# Redesigning a minibinder against an SRPBCC domain-containing protein

The target was an SRPBCC domain-containing protein from the Terrabacteria group.

Target sequence: MTPVVLTHHVPAPPAAVYAAWTSAELLATWWWPHLPDTTYQIDARIGGSYRIRSEAAGIGARGRFTELDEPHRIGMTWIWETGEELSPEDTVTVDFGEQDGGTLVTVTHVVVTPGADTSGLRQGWSDVLARLGLLR

Starting binder: SAEELRARFLRNLPRMLRVAREQIEERLRRRGKHGFGDADEEDREYIEDTVRGFVSPFLGDYDYVKQRLEEELQ

Predicted structure:
């Protein structure tokens, strides 16, 4: 299994950035805001489920929280939705480290499918994280 | 398998392209444009960003999606 690691700096304190990942209301401001039909279900507790879904585009992500170490770290399982089909279950960790008066966000996504092309994964995370940086 | 993940992406591709096309056409219409041939540099940047937002980050082929969308917008 090969991890995909991306970093992104946000000019906000770690607690604020962490909250943007655990609130459906805040997620809506930076996770696929260009898809206005997107719904967000977030139960931010260990073992709680989450689901982000756009029916128009037929894409989504779902899983459960495995770590919630506010404001430092979130761990979650990750199942990608494509149409009505579900991917194998991956693992995602998000770390929030204080850096230069803001937060360095590090996403580590462990892909369980052998030989999967990760170029789309990198691009998708890069797009999502770029929008986080624009919304303070 | 990796092949199965790509097959799932390709089965959903028409749905993603339709949404992307509709958004691009709406943007161009609001800017007084009559089609992709009227797009200026700002419109082309919007199209690039739209493609990035529709690439499935885990199953997508960005270059393929971009090519398909640009061909449909010609």
């Amino acid at each position: 299994m090969t991890p995909v690691v991306l970093t992104h700096h946000v000019p906000a304190p770690p607690a604020a950035v962490y909250a943007a990942w655990t609130s459906a209301e805040l997620l809506a401001t930076w996770w696929w805001p260009h898809l206005p039909d997107t719904t967000y279900q977030i139960d931010a507790r260990i073992g709680g489920s989450y689901r982000i879904r756009s029916e128009a585009a037929g894409i989504g992500a779902r899983g459960r929280f495995t770590e919630l170490d506010e404001p430092h770290r979130i761990g979650m399982t990750w199942i990608w939705e494509t149409g009505e089909e579900l991917s194998p279950e991956d693992t995602v960790t998000v770390d929030f480290g204080e850096q230069d008066g803001g937060t360095l966000v590090t996403v580590t996504h462990v892909v369980v499918t052998p030989g999967a092309d990760t170029s789309g994964l990198r691009q998708g995370w890069s797009d999502v994280l770029a929008r986080l940086g624009l919304l303070r | 398998s990796a092949e199965e993940l790509r097959a799932r992406f390709l089965r959903n591709l028409p749905r993603m392209l339709r949404v992307a096309r509709e958004q691009i056409e709406e943007r161009l219409r609001r800017r007084g444009k009559h089609g992709f041939g009227d797009a200026d540099e700002e419109d082309r940047e919007y199209i690039e960003d739209t493609v990035r937002g529709f690439v499935s980050p885990f199953l997508g082929d960005y270059d393929y999606v971009k090519q398909r969308l640009e061909e449909e917008l010609q």

All structures and binding changes described here were predicted by computer, and none was measured in the lab.

## 1. V19→N, G53→Y and F58→M

We began with three substitutions in the binder. V19 rested on target A56, G53 grazed target H34 and D127, and F58 lay against target W78, W80, L121 and W125.

Predicted affinity fell sharply, and the model could not place the mutant reliably. Removing a ring from among the target's tryptophans was one possible cause, but the three effects could not be separated.

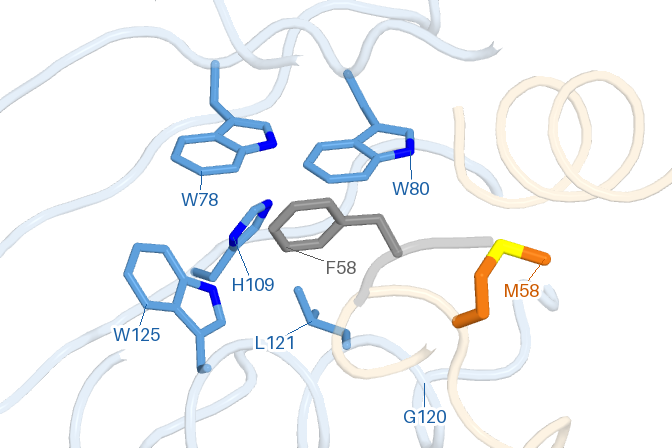
Binder F58→M overlaid on the starting pose near target W78, W80, L121 and W125, with the old side chain gray, the new one orange and target residues blue. Only one of the repeated predictions is pictured each time, with dashes for its possible hydrogen bonds; the text follows the consensus of the predictions, so the two can differ.

## 2. R8→D, R15→A, Q23→E and G60→M

Binder R8 formed a salt bridge with target E85. R15 formed one with target E55 and hydrogen-bonded to the backbone of E55 and A56. Q23 bonded to the backbone of target H34, while G60 brushed target G120.

This combination was predicted to be severely damaging, with no dependable binding arrangement. It moved the binder's charge in the negative direction, which may have suited those target glutamates poorly.

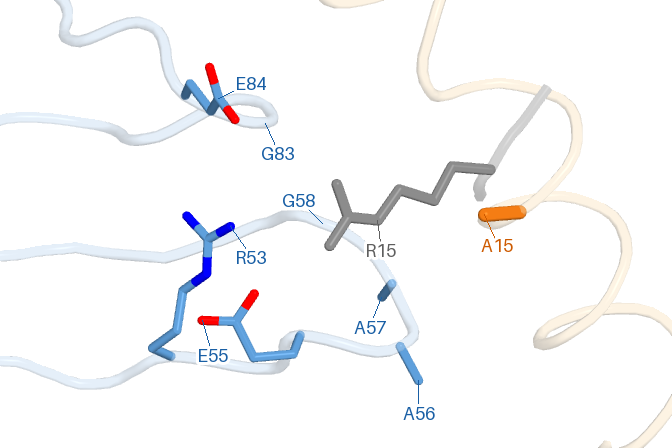
Binder R15→A beside target R53, E55, A56 and A57.

## 3. A2→H, R15→L and F58→S

Binder A2 skimmed the target's T113–A116 loop. R15 paired with target E55, and F58 sat among the target's tryptophans.

The modelled interaction got much weaker, and the binder's position became uncertain. Leucine cannot form a salt bridge and serine offers little nonpolar surface, so either could have been responsible.

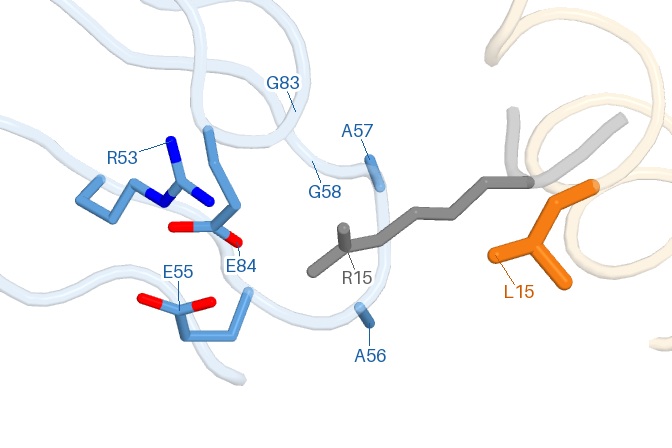
Binder R15→L overlaid on the starting pose near target E55, A56 and A57.

## 4. S1→W, V19→I and F54→Y

Binder S1 lay at the fringe of target T113, V19 met target A56, and F54 leaned on target L35.

These substitutions were expected to reduce affinity greatly, and no convincing complex emerged. All three added bulk, but the contacts did not reveal which mattered.

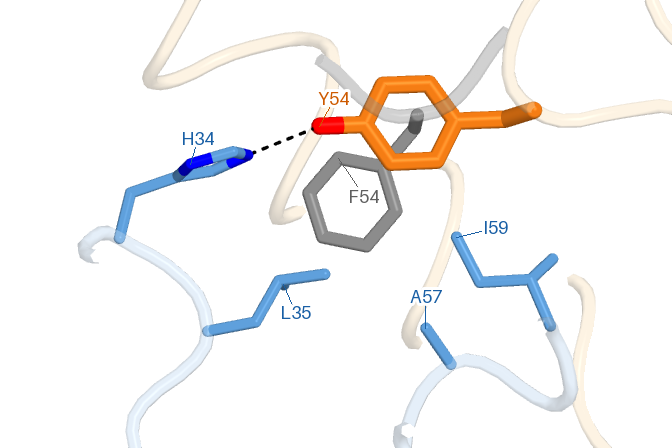
Binder F54→Y near target H34, L35, A57 and I59.

## 5. A2→R, Q23→M and V55→L

Binder A2 and V55 made glancing contact with the target's T113–A116 loop and G120, respectively. Q23 hydrogen-bonded to the backbone of target H34.

Predicted affinity dropped steeply, leaving no trustworthy pose. Methionine could not have kept glutamine's hydrogen bond, though that alone did not establish a cause.

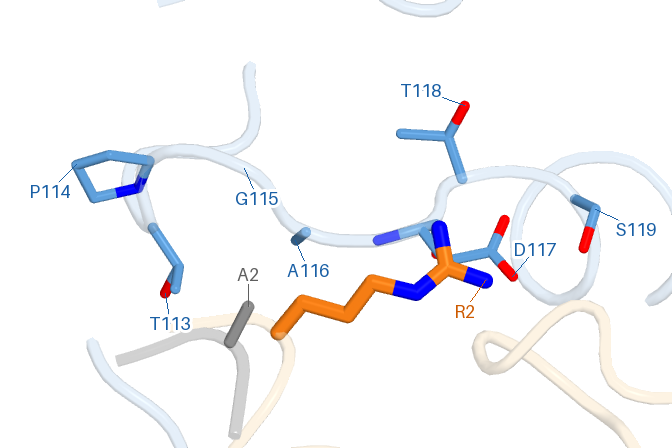
Binder A2→R overlaid on the starting pose along target T113–S119.

## 6. S1→D, R11→L and F58→L

Binder S1 brushed target T113, R11 formed a salt bridge with target E85, and F58 contacted target W78, W80, L121 and W125.

The mutant was expected to hurt binding badly and could not be docked with confidence. Every replacement of F58 had now gone this way, suggesting that the ring mattered, although none was tested alone.

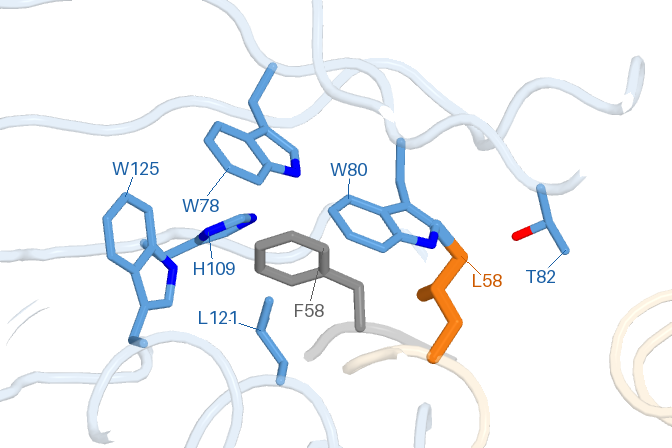
Binder F58→L among target W78, W80, L121 and W125.

## 7. S56→M and L59→F

Both binder residues lay by target W80: S56 only grazed it, while L59 rested against it.

Predicted affinity rose, and this mutant replaced the starting design as the incumbent. M56 reached target W31, W80, G124, W125 and V128, and F59 met target W80 and V111. Binder F58 gave up its contacts with target W78 and W80. Flexible, nonpolar methionine probably filled space that serine had left empty, though the pair shared the credit.

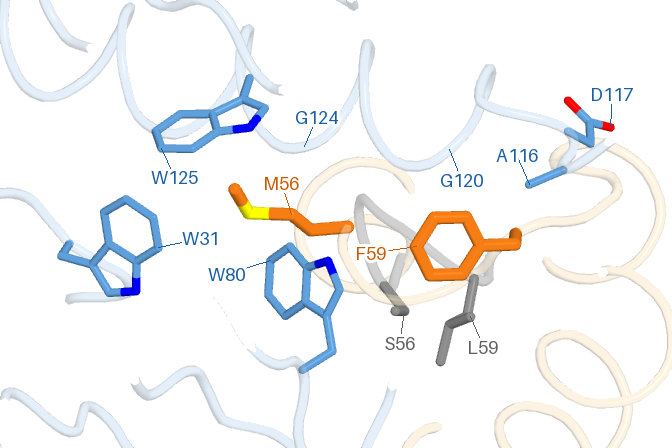
Binder S56→M and L59→F near target W31, W80, G124 and W125.

## 8. R15→I, G53→I and V55→A

In the incumbent, R15 still paired with target E55, G53 skimmed target H34 and D127, and V55 now sat against target G120.

The modelled interaction weakened drastically, with no settled placement for the binder. Losing R15 was again a suspect, as was shrinking V55.

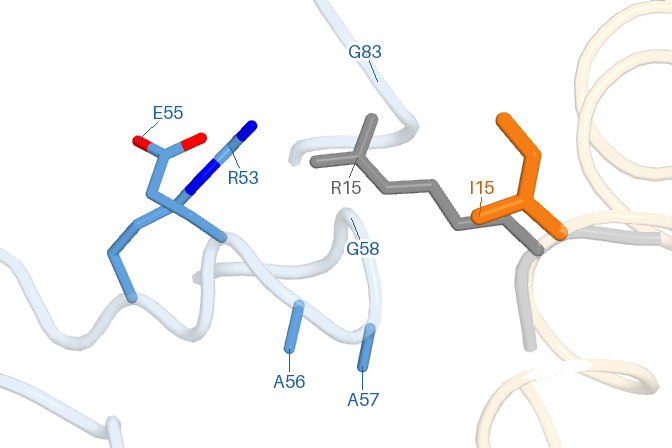
Binder R15→I near target R53, E55, A56 and A57.

## 9. R15→E

Here binder R15 changed alone. Besides its salt bridge to target E55 and its backbone hydrogen bonds, it lay across target A57 and G58, close to the positively charged target R53.

The charge reversal was predicted to be highly damaging, and no reliable complex formed in the model. Glutamate would face target E55 with a like charge. It also lacks arginine's hydrogen-bond donors, as do alanine, leucine and isoleucine, so losing that polar network could explain all four results.

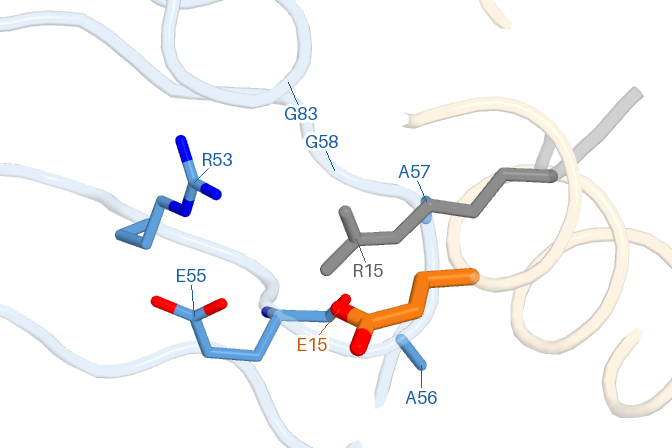
Binder R15→E overlaid on the incumbent's pose near target R53 and E55.

## 10. G53→M

Binder G53, in the second helix, had no side chain and made only slight contact with target H34 and D127.

This substitution was expected to enhance affinity, and it joined the incumbent. M53 settled against target W32, H34 and L35. Elsewhere, binder Y46 gained contact with target H34 and F54 with target I59, while Q23 lost its hydrogen bond. Methionine probably covered exposed nonpolar surface, and it also favors a helix more than glycine does. The earlier tyrosine and isoleucine here had come with other substitutions, so they were no fair comparison.

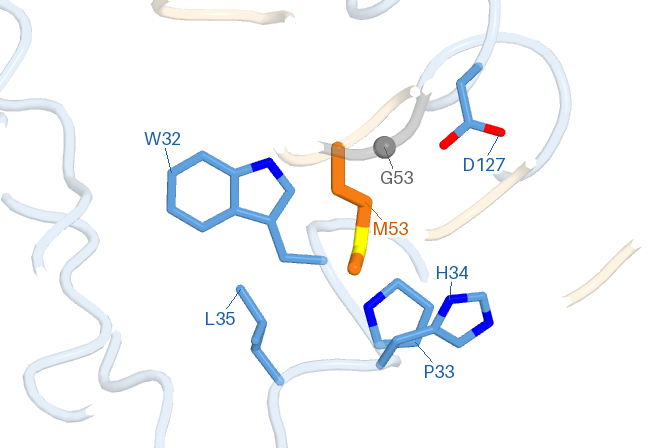
Binder G53→M beside target W32, H34 and L35.

## 11. V19→A

Binder V19, in the first helix, rested on target A56 and A57.

Alanine was predicted to be tolerated, with affinity about unchanged, and the incumbent stayed. A19 touched the same residues, suggesting that a methyl group was enough there.

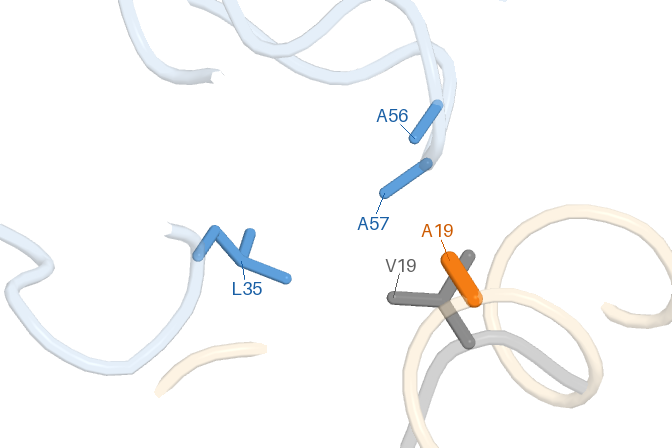
Binder V19→A near target L35, A56 and A57.

## 12. Q23→V, T50→I and P57→N

Binder Q23 now lay against target P36, T50 hydrogen-bonded to target H34, and P57 sat on target W80.

The modelled interaction got stronger, and all three substitutions were carried forward. V23 only brushed target H34 and P36, I50 pressed against target H34, and N57 stayed on target W80. Binder M56 also reached target W78. Nonpolar contact may have suited the histidine ring, or removing proline may have let the binder's loop adjust.

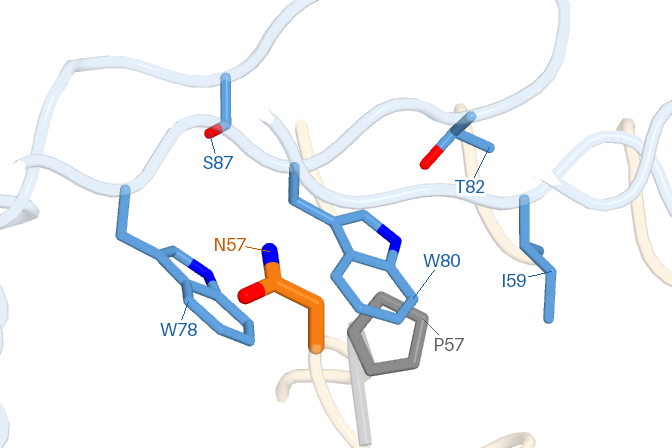
Binder P57→N near target I59, W78 and W80.

## 13. M56→G and G60→M

Binder M56 was nestled against target W31, W78, W80, G124 and W125. G60 skirted target D117, S119 and G120.

Predicted affinity fell, so neither was kept. G56 made a backbone hydrogen bond to target G120 but lost the tryptophan contacts, and M60 only grazed target G120. Emptying the space that M56 had filled was the likelier cause.

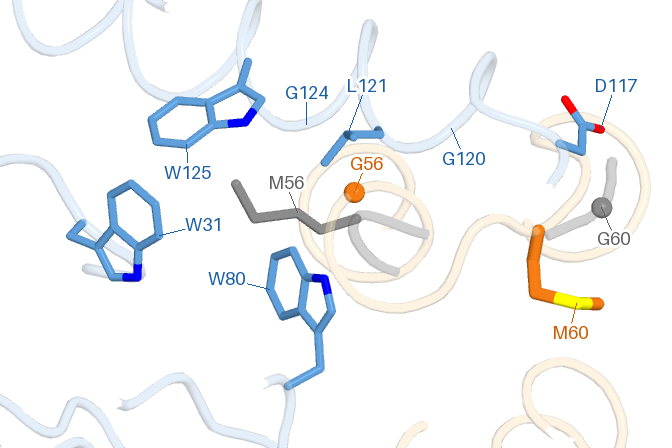
Binder M56→G and G60→M near target W31, W80, G120 and W125.

## 14. A2→H, R52→K, M53→Y and V55→I

Binder A2 skimmed the target's T113–A116 loop, and R52 lay along target Q123 and D127. M53 covered target W32 and L35, and V55 met target G120.

The set was expected to reduce affinity, and the incumbent held. Yet H2 reached target A116 and D117, Y53 hydrogen-bonded to target R131 and the H34 backbone, and I55 added target Q123. K52 kept only target D127. Losing arginine's other contacts may have mattered, but the structure gave no clear explanation.

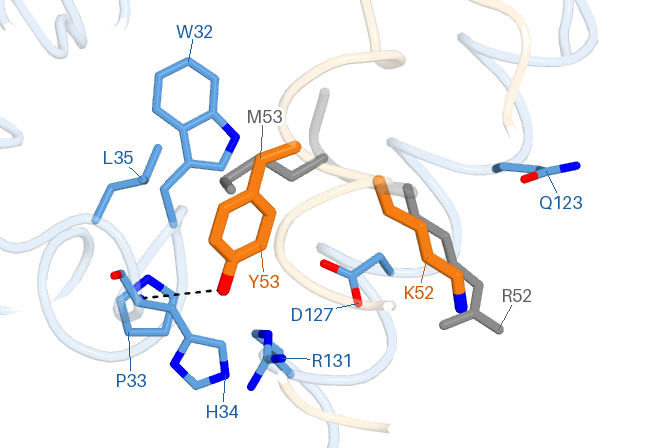
Binder M53→Y and R52→K near target W32, H34, D127 and R131.

## 15. V55→S

Binder V55 sat against G120, in a helix of the target.

Serine was expected to hurt binding and was not retained. S55 scarcely reached target G120, and binder M56 lost target W78, while new salt bridges elsewhere did not compensate. Glycine leaves an open patch on a helix, and valine probably fitted it better than the small, polar serine.

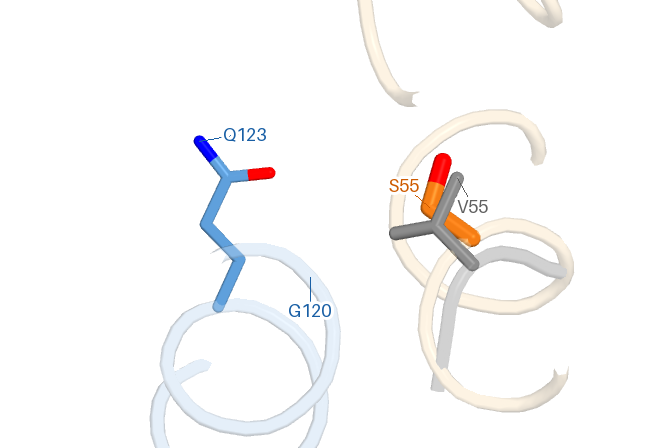
Binder V55→S beside target G120 and Q123.

## 16. R8→E and F59→G

Binder R8 paired with target E85 and hydrogen-bonded to the backbone of target L86. F59 by now rested on target A116.

Predicted affinity plunged, and the model found no credible pose. Repulsion from target E85 was one candidate, and replacing a large ring with flexible glycine in the binder's loop was another.

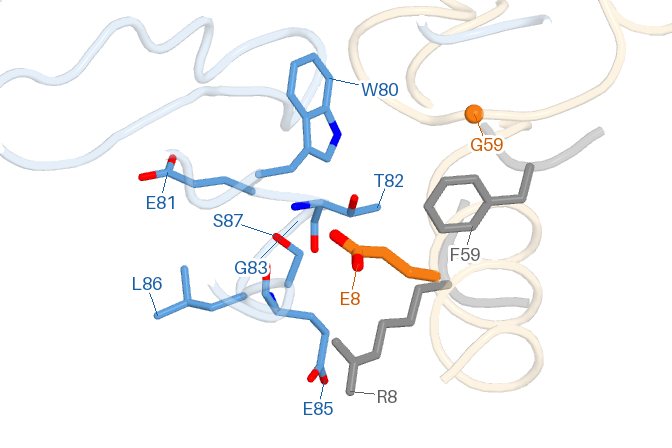
Binder R8→E and F59→G overlaid on the incumbent's pose near target W80, E85 and L86.

## 17. R8→D

This time binder R8, with its links to target E85 and L86, was replaced alone.

The modelled interaction was about as strong as before, and the incumbent kept its arginine. D8 touched target T82 and E85 despite sharing the glutamate's charge. The salt bridge therefore seemed dispensable, perhaps because it was exposed to water. That shifted suspicion for the previous mutant toward F59→G.

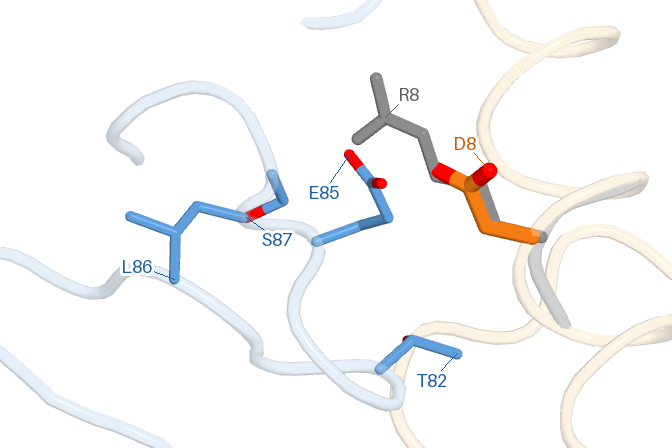
Binder R8→D near target T82, E85 and L86.

## 18. A2→S, R8→K, D49→W and F59→I

Binder A2 bordered the target's T113–A116 loop, R8 paired with target E85, and F59 touched target A116. D49 formed a salt bridge with target R131 while lying near the like-charged target D127.

These substitutions were predicted to be very damaging, leaving the binding mode unresolved. Since position 8 had accepted even aspartate, the bulky W49 or the loss of F59 seemed more plausible causes.

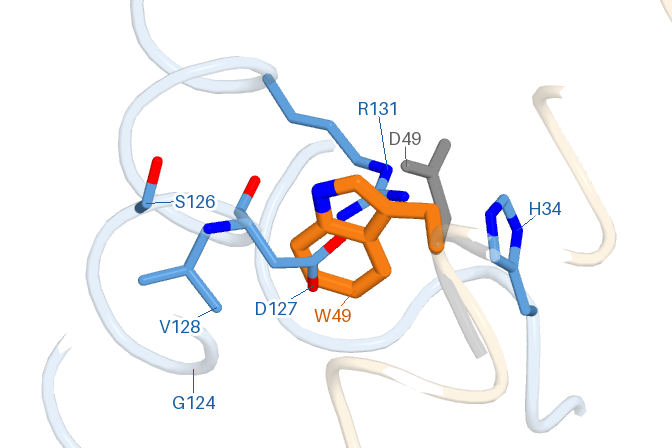
Binder D49→W overlaid on the incumbent's pose near target H34, D127 and R131.

## 19. V19→A, Y46→F, D49→T and N57→F

Binder V19 met target A56 and A57, and Y46 lay on target H34. D49 sat between target D127 and R131, and N57 rested on target W80.

The combination was predicted to be advantageous and became the incumbent. A19 and F46 kept their contacts, while T49 gave up both the salt bridge and the like-charge neighbor. F57 spanned target W32, I59 and W80. Binder F58 regained target W80 and L121, and R52 paired with target D127. The new ring was a plausible source of the gain, although it was never tested alone.

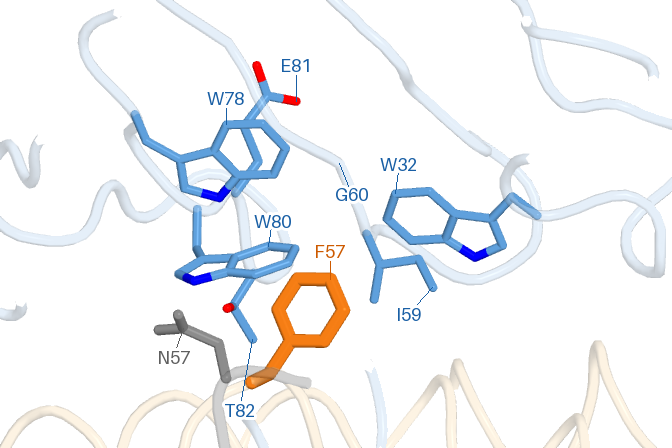
Binder N57→F among target W32, I59 and W80.

## What this target wants from a binder

Mutant 19 was the best design overall, with a confidently modelled interface and far higher predicted affinity than the start. It carried V19→A, Q23→V, Y46→F, D49→T, T50→I, G53→M, S56→M, P57→F and L59→F.

Final binder: SAEELRARFLRNLPRMLRAAREVIEERLRRRGKHGFGDADEEDREFIETIVRMFVMFFFGDYDYVKQRLEEELQ

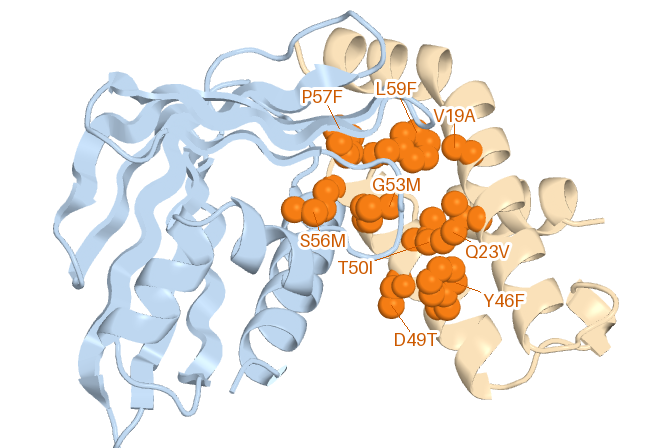
The final complex, with the target pale blue, the binder pale orange and side chains that differ from the start as orange spheres.

The predictions favored a nonpolar core built on the binder's second helix and the following loop. Methionine at 53 covered target W32 and L35, and valine at 55 fitted over target G120. M56, F57 and F58 gathered around target W80, while F46 and I50 lay on target H34. Single substitutions supported the choices at 53 and 55, whereas the others rested on combined changes.

On the binder's first helix, the predictions favored arginine at 15, paired with target E55 and its backbone. Position 8 accepted aspartate, and position 19 needed no more than alanine.

They argued against reversing the charge at 15 or putting serine at 55 and, less directly, against shrinking M56 or removing the rings at 58 and 59. Extra hydrogen bonds and salt bridges did not by themselves raise predicted affinity. The modelled gains tended to accompany better coverage of the target's tryptophan-rich surface, with R15 left in place.